A binder for this site has to satisfy two kinds of chemistry at once. The surface offers greasy patches, made of leucine, proline and a tyrosine ring, and between them sit charged and polar groups: an acid, a lysine, an arginine, a glutamine. Oily side chains can cover the first kind, but the second wants partners that can hydrogen-bond or carry a suitable charge.

The target is the U2A'/phosphoprotein 32 family A C-terminal domain-containing protein, and the binder is a nanobody. Every structure and every outcome in this talk was computed, and none was measured in a laboratory.

Target sequence: MLESLEGIEENPKLRVLDISNNKVSSLKGLGGLKELEEVWASYNLIADFGDVEKELKDKENLNTVYFEGNPLQLRGPALYRNKVRLALPQVKQIDATFVRV

Starting nanobody: QVQLQESGGGLVQAGGSLRLSCAAAGRTSSIGFMGWFRQAPGKEREFVGTMRLSDDFTYYADSVKGRFIISRDNAKNTVYLQMNSLKPEDTAVYYCAAYEPGRGGRPGRFYWGQGTQVTVSS

In silico complex, binder last:
Amino acid sequence: MLESLEGIEENPKLRVLDISNNKVSSLKGLGGLKELEEVWASYNLIADFGDVEKELKDKENLNTVYFEGNPLQLRGPALYRNKVRLALPQVKQIDATFVRV
Amino acid sequence: QVQLQESGGGLVQAGGSLRLSCAAAGRTSSIGFMGWFRQAPGKEREFVGTMRLSDDFTYYADSVKGRFIISRDNAKNTVYLQMNSLKPEDTAVYYCAAYEPGRGGRPGRFYWGQGTQVTVSS
């Protein structure tokens, strides 16, 4: 089970990051991954929308994120999708559902 | 498809302890998380804590961290909330919640229990 993303910066061309079903609580380490298109982070321990915004908002090609099954969702299900949209306005899909425009 | 039944609520003095139980029945094999929310009168339902059932990892709201402990009994499909060092502000209806993750384009689904009253007197 992964707990950290250390070392991921060695893959600067990465387009799809799949870290589902781990124990990751921080998205630190993604700063150099400018080509990210998809982040699949379901079933982890990510709890801080500020961390999501800080690490992923500048990923201009990011269109799909999965954060289902993290404290981001589980502790506040009613507002979860809206908060992801606010943090990552560039994404077109959150979990299995497209963002409506 | 999933029914949740809470028990163990009641009246307790400040500083005391109480243990809540949540028994799950029905199609429980697809449930990935079980946890607790609470709702005080006139307030919105708030998160208390949750357990990831694949590995028993727990996550808690800051207001209860260090005082509340979630555990489970796999053989009985039962999750517990041990509440220690109770304060009057912990007074609320406590709801068990189970989350079934989404699959095949279907969004995930929360299941809720009926609630059990916890009252902490000063």
């Amino acid at each position: 089970m992964l707990e950290s993303l250390e070392g991921i910066e060695e893959n600067p061309k990465l387009r799809v990051l799949d870290i589902s079903n781990n124990k990751v609580s921080s998205l630190k380490g993604l700063g150099g991954l400018k080509e990210l298109e998809e982040v699949w982070a379901s079933y982890n321990l990510i709890a801080d929308f500020g961390d999501v915004e800080k690490e992923l908002k500048d990923k201009e090609n990011l269109n799909t994120v999965y954060f289902e099954g993290n404290p981001l969702q589980l502790r506040g299900p009613a507002l979860y999708r809206n908060k992801v949209r606010l943090a990552l306005p560039q994404v077109k899909q959150i979990d299995a559902t497209f963002v409506r425009v | 498809q999933v029914q949740l039944q809470e028990s163990g609520g009641g009246l307790v003095q400040a500083g005391g302890s109480l243990r809540l139980s949540c028994a799950a029945a029905g199609r429980t094999s697809s449930i990935g998380f079980m946890g607790w929310f609470r709702q005080a009168p006139g307030k919105e339902r708030e998160f208390v804590g949750t357990m990831r059932l694949s590995d028993d990892f727990t996550y808690y709201a800051d207001s209860v961290k260090g005082r509340f402990i979630i555990s489970r009994d796999n053989a009985k499909n039962t999750v517990y909330l041990q509440m220690n060092s109770l304060k009057p502000e912990d007074t609320a209806v406590y709801y068990c919640a189970a989350y079934e993750p989404g699959r095949g384009g279907r969004p995930g689904r929360f299941y809720w229990g009926q609630g059990t009253q916890v009252t902490v007197s000063s």

Numbers run sequentially along each chain, so the nanobody's do not follow an antibody scheme. In the starting model, the binder's F33, in CDR1, lay against the target's Y43, G69 and L74. From CDR2, R52 reached the backbone of N22 and Y43, F57 covered K23 and L45, and Y59 met P71 and R75. From CDR3, Y99 engaged E68, Q73 and L74, G102 sat beside E68, and F110 covered L74 and P77. Framework residues F37 and F47 filled in around L74, R75 and P77. This was the first current lead.

## Trial 1: Y99N/G102M

This pair of CDR3 changes scored far below the current lead, which stayed in place. Y99 had hydrogen-bonded to the target's E68 and Q73 and rested on L74 as well, while the backbone of G102 had hydrogen-bonded to E68. The model could not place N99 or M102 reliably, so their new contacts are unknown. Asparagine is polar but has no aromatic ring, which may have cost packing. The pair does not tell us which change did the harm.

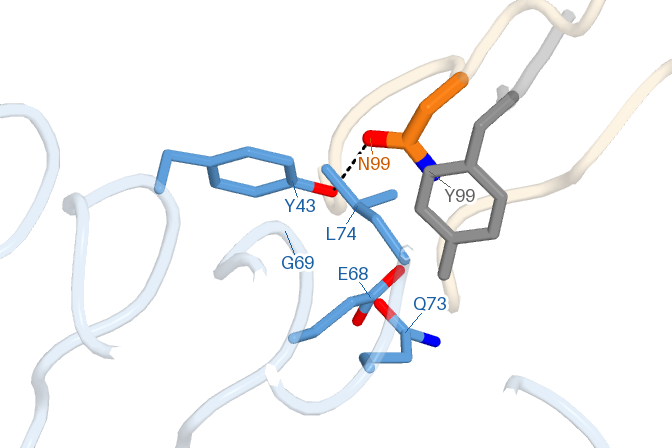
Close-up of Y99N, with the old side chain in gray, the new one in orange and the target's Y43, E68, G69, Q73 and L74 in blue. These views use one predicted model apiece and draw its polar contacts as dashes; the description keeps to bonds found in a majority of the models.

## Trial 2: Y59R

With this single CDR2 change, predicted binding was much weaker, and the lead was kept. Y59 had packed against the target's P71 and R75 and hydrogen-bonded to R75. R59 had no trustworthy placement. The likely problem is charge: a second arginine brought close to R75 should be repelled by it.

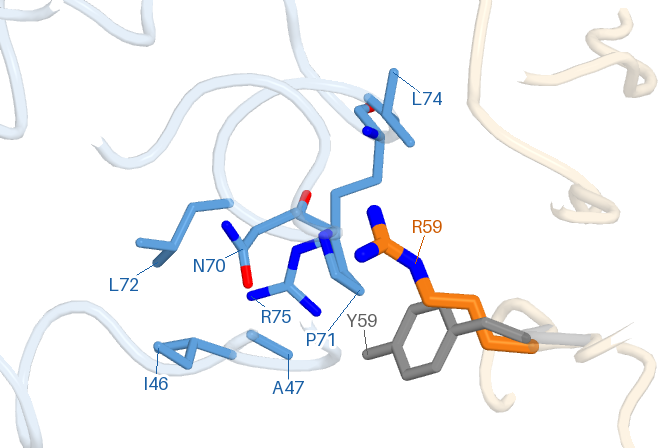
Close-up of Y59R, the variant laid onto the earlier design's pose, with the target's I46, A47, N70, P71, L72, L74 and R75.

## Trial 3: R52D/Y99N

Predicted affinity was far lower for this combination, so nothing was carried forward. The side chain of R52 had hydrogen-bonded to the backbone of the target's N22 and Y43, and Y99 had held E68, Q73 and L74. Neither replacement was placed with confidence. Aspartate reverses the charge at 52 and is shorter, so it may not have replaced arginine's reach, but the two changes cannot be separated here.

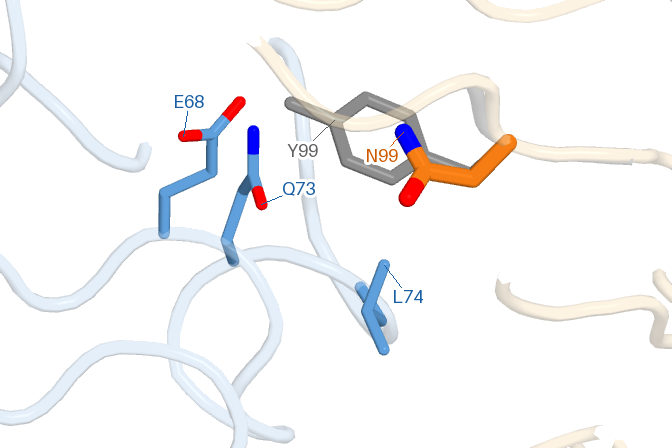
Close-up of Y99N, the variant laid onto the earlier design's pose, with the target's E68, Q73 and L74.

## Trial 4: G102V

On its own, this CDR3 change scored below the current lead, by a clear but not extreme margin, and was dropped. G102 has no side chain, and its link to the target was a backbone hydrogen bond to E68. Where V102 would sit was left uncertain. One plausible reason for the loss is polarity, since valine sets an oily group beside an acid and cannot hydrogen-bond to it through its side chain.

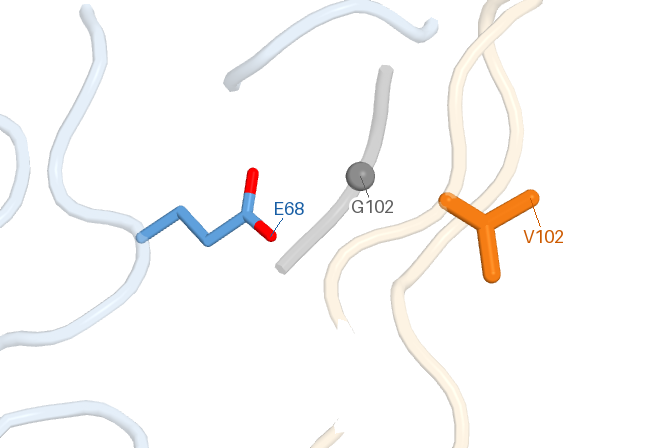
Close-up of G102V, with the target's E68.

## Trial 5: D55S/Y99R

Here the computed binding dropped a long way, and the lead did not change. D55, in CDR2, had only grazed the target's M1 and K23, whereas Y99 had been a central contact with E68, Q73 and L74. Neither new side chain was positioned reliably. Arginine could in principle pair with E68, but it lacks tyrosine's ring, and that may have mattered more. How much D55S contributed is unknown.

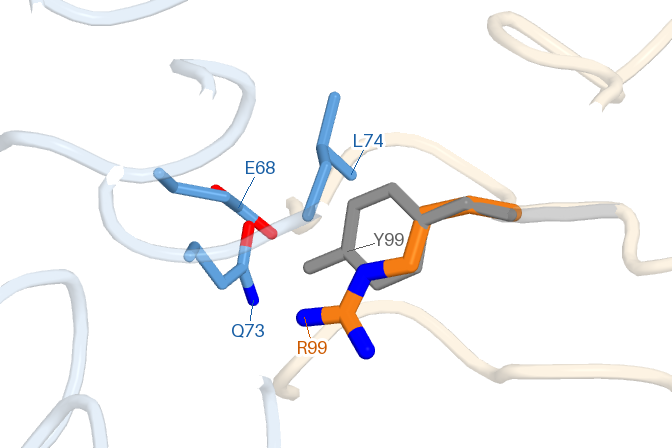
Close-up of Y99R, the variant laid onto the earlier design's pose, with the target's E68, Q73 and L74.

## Trial 6: G104P

This CDR3 change scored level with the current lead, which was retained. G104 had no lasting contact with the target, and P104 came only to the edge of A96. Meanwhile Y99 lost its packing on E68. Proline stiffens a loop, but with so little contact on either side of the change, a near-tie is unsurprising.

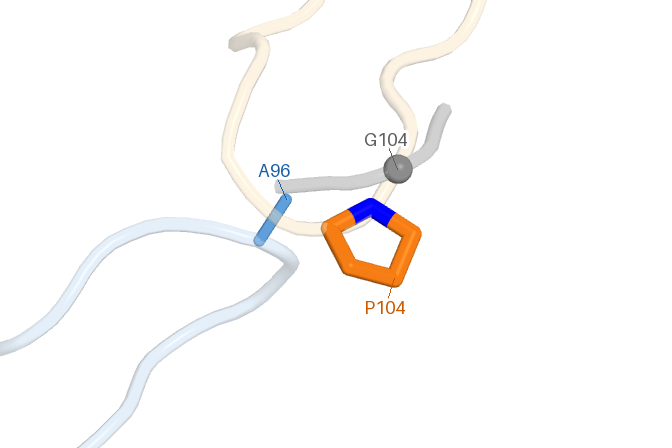
Close-up of G104P, the old binder laid onto the new pose, with the target's A96.

## Trial 7: F57S/Y59W

Two neighboring CDR2 changes gave weaker predicted binding, and the lead stood. F57 had covered the target's K23 and L45, while Y59 had packed on P71 and R75 with a hydrogen bond to R75. Both replacements were left without a dependable position. Serine is small and polar, so it probably gave up greasy cover over L45. Tryptophan's share cannot be isolated.

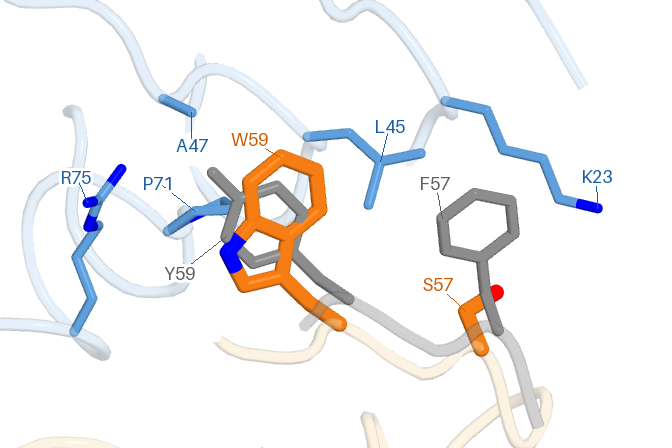
Close-up of F57S and Y59W, with the target's K23, L45, A47, P71 and R75.

## Trial 8: F57R

Changing F57 alone to arginine scored far below the current lead, so F57 was kept. The lost phenylalanine had packed on the target's K23 and L45, and the model gave no clear location for R57. Arginine next to K23 puts two positive charges together, a probable source of the penalty.

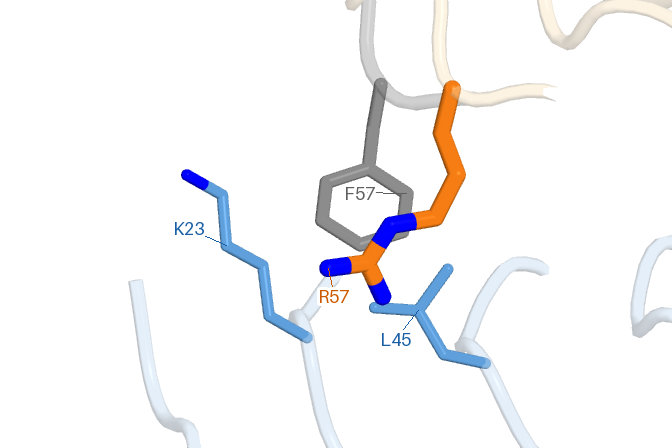
Close-up of F57R, with the target's K23 and L45.

## Trial 9: R52P/F57I

For this CDR2 pair, predicted affinity was much lower, and neither change was kept. R52 had supplied side-chain hydrogen bonds to the backbone of the target's N22 and Y43, and F57 had covered K23 and L45. P52 and I57 both lacked a confident placement. Proline's side chain cannot hydrogen-bond, which may explain part of the loss. Isoleucine is still oily, and its effect was not tested separately.

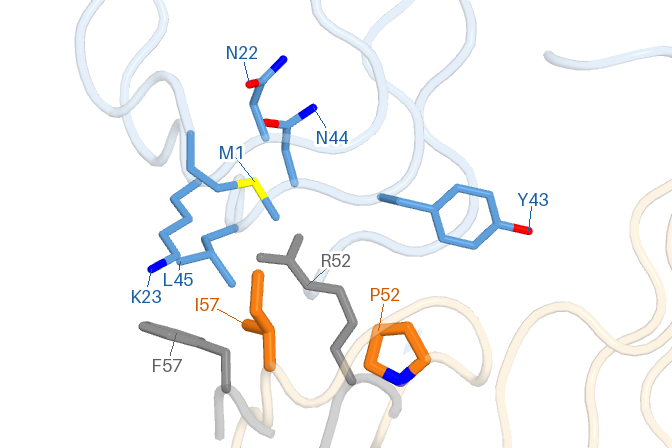
Close-up of R52P and F57I, with the target's M1, N22, K23, Y43, N44 and L45.

## Trial 10: F33I/F110L

Swapping two phenylalanines for smaller oily residues left the score about where it was, and the lead stayed. I33 kept all of F33's contacts, with the target's Y43, G69 and L74. L110 held P77 but let go of L74. Elsewhere, the binder's T50 gained L74, R52 packed on Y43 and D55 reached M1. Those gains may have offset the smaller side chains.

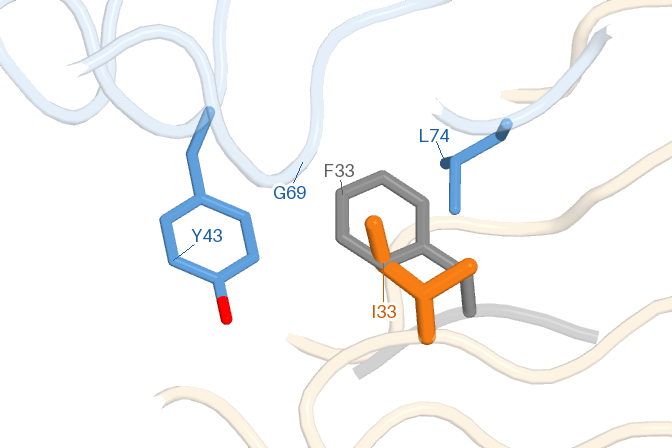
Close-up of F33I, with the target's Y43, G69 and L74.

## Trial 11: G102H/F110L

This CDR3 pair scored above the current lead, and both changes were carried forward. H102 packed on the target's A96, where glycine had offered no side chain, and L110 packed on P77 and A78. The whole binder also shifted: F33 moved from Y43 and G69 to Q73 and P77, T50 picked up L74, and F47 lost it. Histidine's added surface may have helped, though the pair cannot prove it.

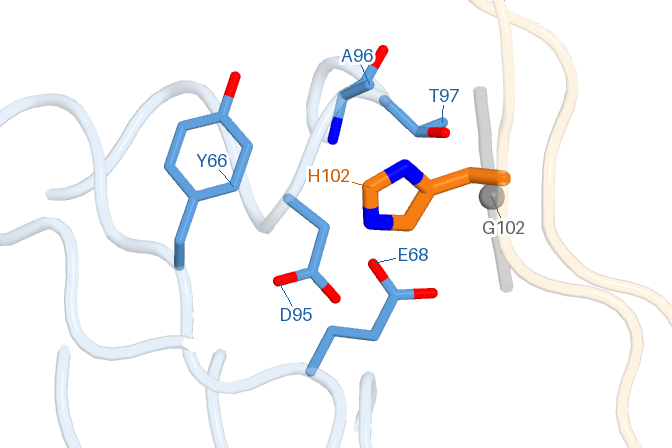
Close-up of G102H, the old binder laid onto the new pose, with the target's Y66, E68, D95, A96 and T97.

## Trial 12: L110M

Against the new lead, methionine at 110 gave weaker predicted binding, and L110 was retained. M110 still touched the target's P77 but lost A78. F33 gave up Q73 and P77 for G69, R52 lost its packing on G69, and the backbone of H102 gained a hydrogen bond to E68. The thinner cover at 110 fits the loss, but with contacts moving both ways it is only a partial explanation.

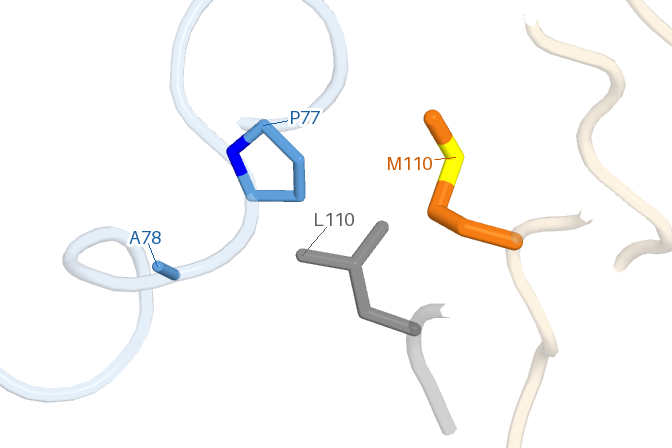
Close-up of L110M, with the target's P77 and A78.

## Trial 13: Y99L

Leucine at 99, tested alone, scored far below the current lead and was rejected. Y99 had packed on the target's E68 and Q73 and hydrogen-bonded to Q73. L99 could not be placed securely. It is oily, but it has neither an aromatic ring nor a hydroxyl, so it probably could not serve this polar spot.

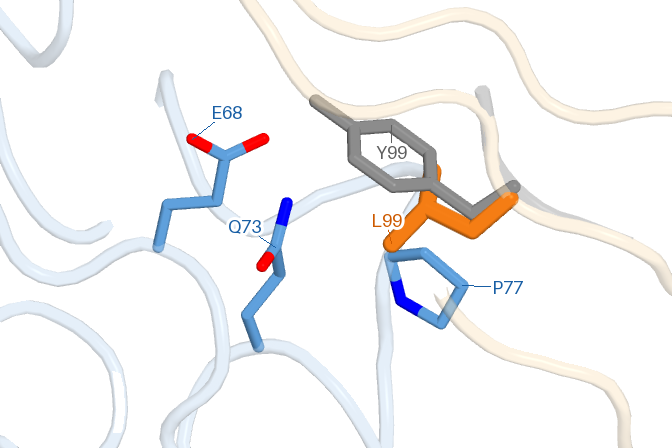
Close-up of Y99L, the variant laid onto the earlier design's pose, with the target's E68, Q73 and P77.

## Trial 14: R106T/L110M

Predicted affinity fell sharply with this CDR3 pair, and the lead was unchanged. R106 had only skirted the target's T97, and T106 made no lasting contact. M110 again kept P77 and lost A78. The binder shifted, with F33 returning to Y43 and G69 and F47 to L74, while R52 lost its packing on Y43. L110M alone had cost less, so R106T seems to have added to the damage, but the contacts do not show how.

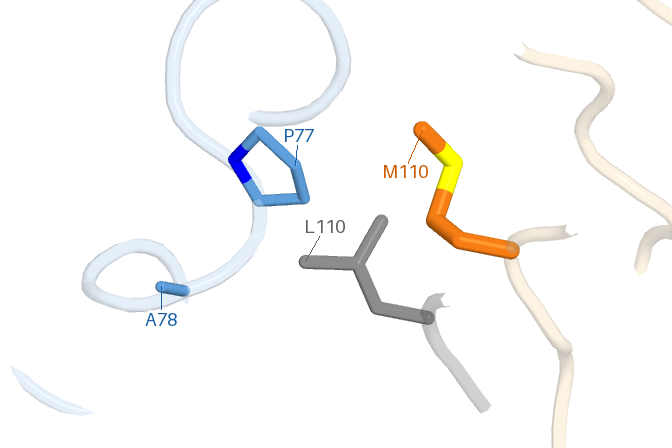
Close-up of L110M, with the target's P77 and A78.

## Trial 15: F33I

Isoleucine at 33, this time alone, scored below the current lead and was not kept. F33 had packed on the target's Q73, L74 and P77, whereas I33 sat on Y43, G69 and L74. With that shift, R52's side chain exchanged the backbone of N44 and G69 for that of N22 and Y43, Y99 gained a hydrogen bond to E68, and F37 lost R75. Isoleucine is smaller and not aromatic, which may have cost something here, yet in trial 10 it had come at no net penalty beside F110L. The position looks dependent on its surroundings.

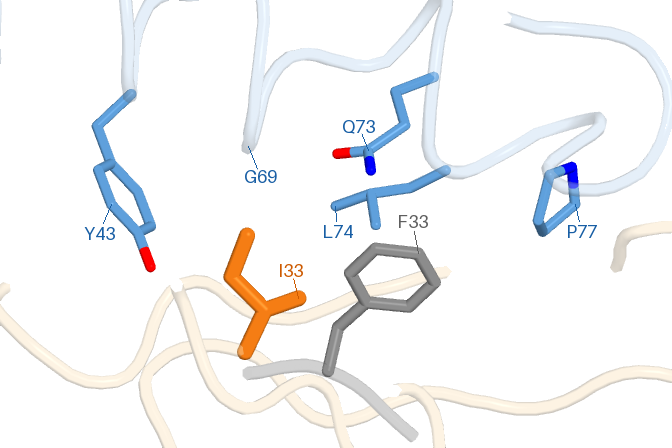
Close-up of F33I, with the target's Y43, G69, Q73, L74 and P77.

## Trial 16: F57V/G104P

The computed score rose above the current lead's, and both changes were carried forward. F57 had packed on the target's L45, P71 and L74, and the smaller V57 settled on K23 and L45. Position 104 made no lasting contact before or after. The binder shifted again: F33 went back to Y43 and G69, F47 regained L74, and R52 lost its hydrogen bond to the backbone of N44. Valine may be a better size here while still covering L45 with oily surface. G104P alone had been neutral on the starting design, but that does not settle its role in this pair.

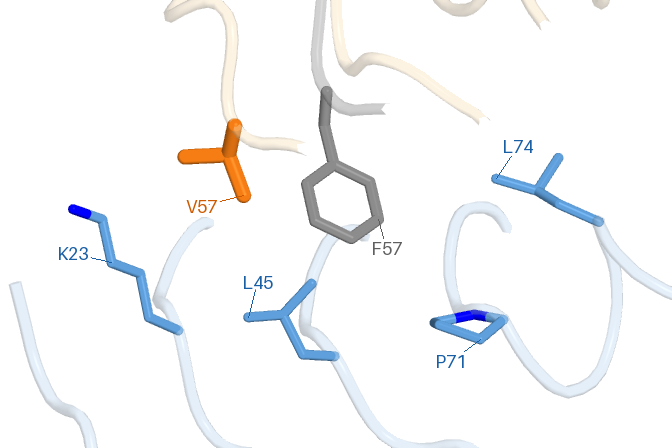
Close-up of F57V, with the target's K23, L45, P71 and L74.

## Trial 17: H102G

Returning 102 to glycine made predicted binding weaker, so H102 stayed. In the lead, H102 hydrogen-bonded to the target's E68 through both its backbone and its side chain, and packed on E68 and A96. G102 kept only the backbone hydrogen bond. The simplest inference is that histidine's polar ring was earning its place beside the acid.

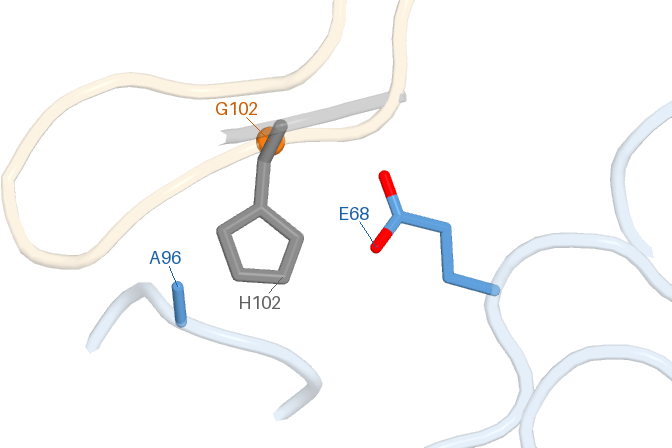
Close-up of H102G, with the target's E68 and A96.

## Trial 18: L110F

Restoring phenylalanine at 110 scored above the current lead, and the change was adopted. L110 had packed on the target's P77 alone, while F110 covered both L74 and P77. The larger aromatic side chain probably buried more of this greasy patch.

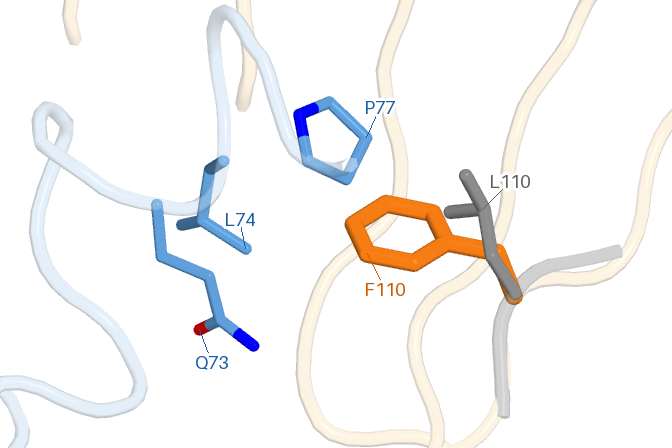
Close-up of L110F, with the target's Q73, L74 and P77.

## Where the design ended

The last lead was the best overall, scoring far above the starting design. It differed from the start by F57V, G102H and G104P, with F110 back in its original form.

Final nanobody: QVQLQESGGGLVQAGGSLRLSCAAAGRTSSIGFMGWFRQAPGKEREFVGTMRLSDDVTYYADSVKGRFIISRDNAKNTVYLQMNSLKPEDTAVYYCAAYEPHRPGRPGRFYWGQGTQVTVSS

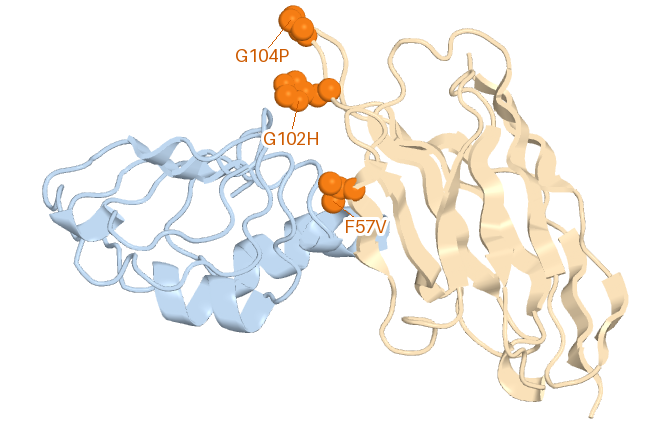
The whole final complex, target in pale blue and binder in pale orange, with the side chains that differ from the start shown as orange spheres.

## What this target wants from a binder

The predictions favored tyrosine at 99 most consistently. In the final model it packed on the target's E68, Q73 and L74 and hydrogen-bonded to the first two. Leucine alone was heavily penalized, and asparagine and arginine appeared only in pairs that did badly. An aromatic ring with a hydroxyl is the safest choice.

At 102, beside E68 and A96, the predictions favored histidine. Valine did worse than glycine, and going from histidine back to glycine also cost score, so a side chain that can hydrogen-bond to the acid looks better than an oily one.

At 110, phenylalanine suited L74 and P77 better than leucine in the later design, and methionine did worse than leucine. At 33, an oily side chain is needed, with phenylalanine the safer pick, although isoleucine was tolerated once.

In CDR2, 57 should stay oily and avoid positive charge near K23. Valine there came with a gain, but only alongside G104P. Position 59 favored tyrosine, which ended up on A47 and P71, and arginine so near R75 is best avoided. R52's side-chain hydrogen bonds to the backbone of N22 and Y43 seem worth keeping, though both of its replacements were tested only in pairs.

Overall, the predictions favor oily side chains over L45, L74 and P77, hydrogen-bonding ones at E68 and Q73, and no added positive charge beside K23 or R75.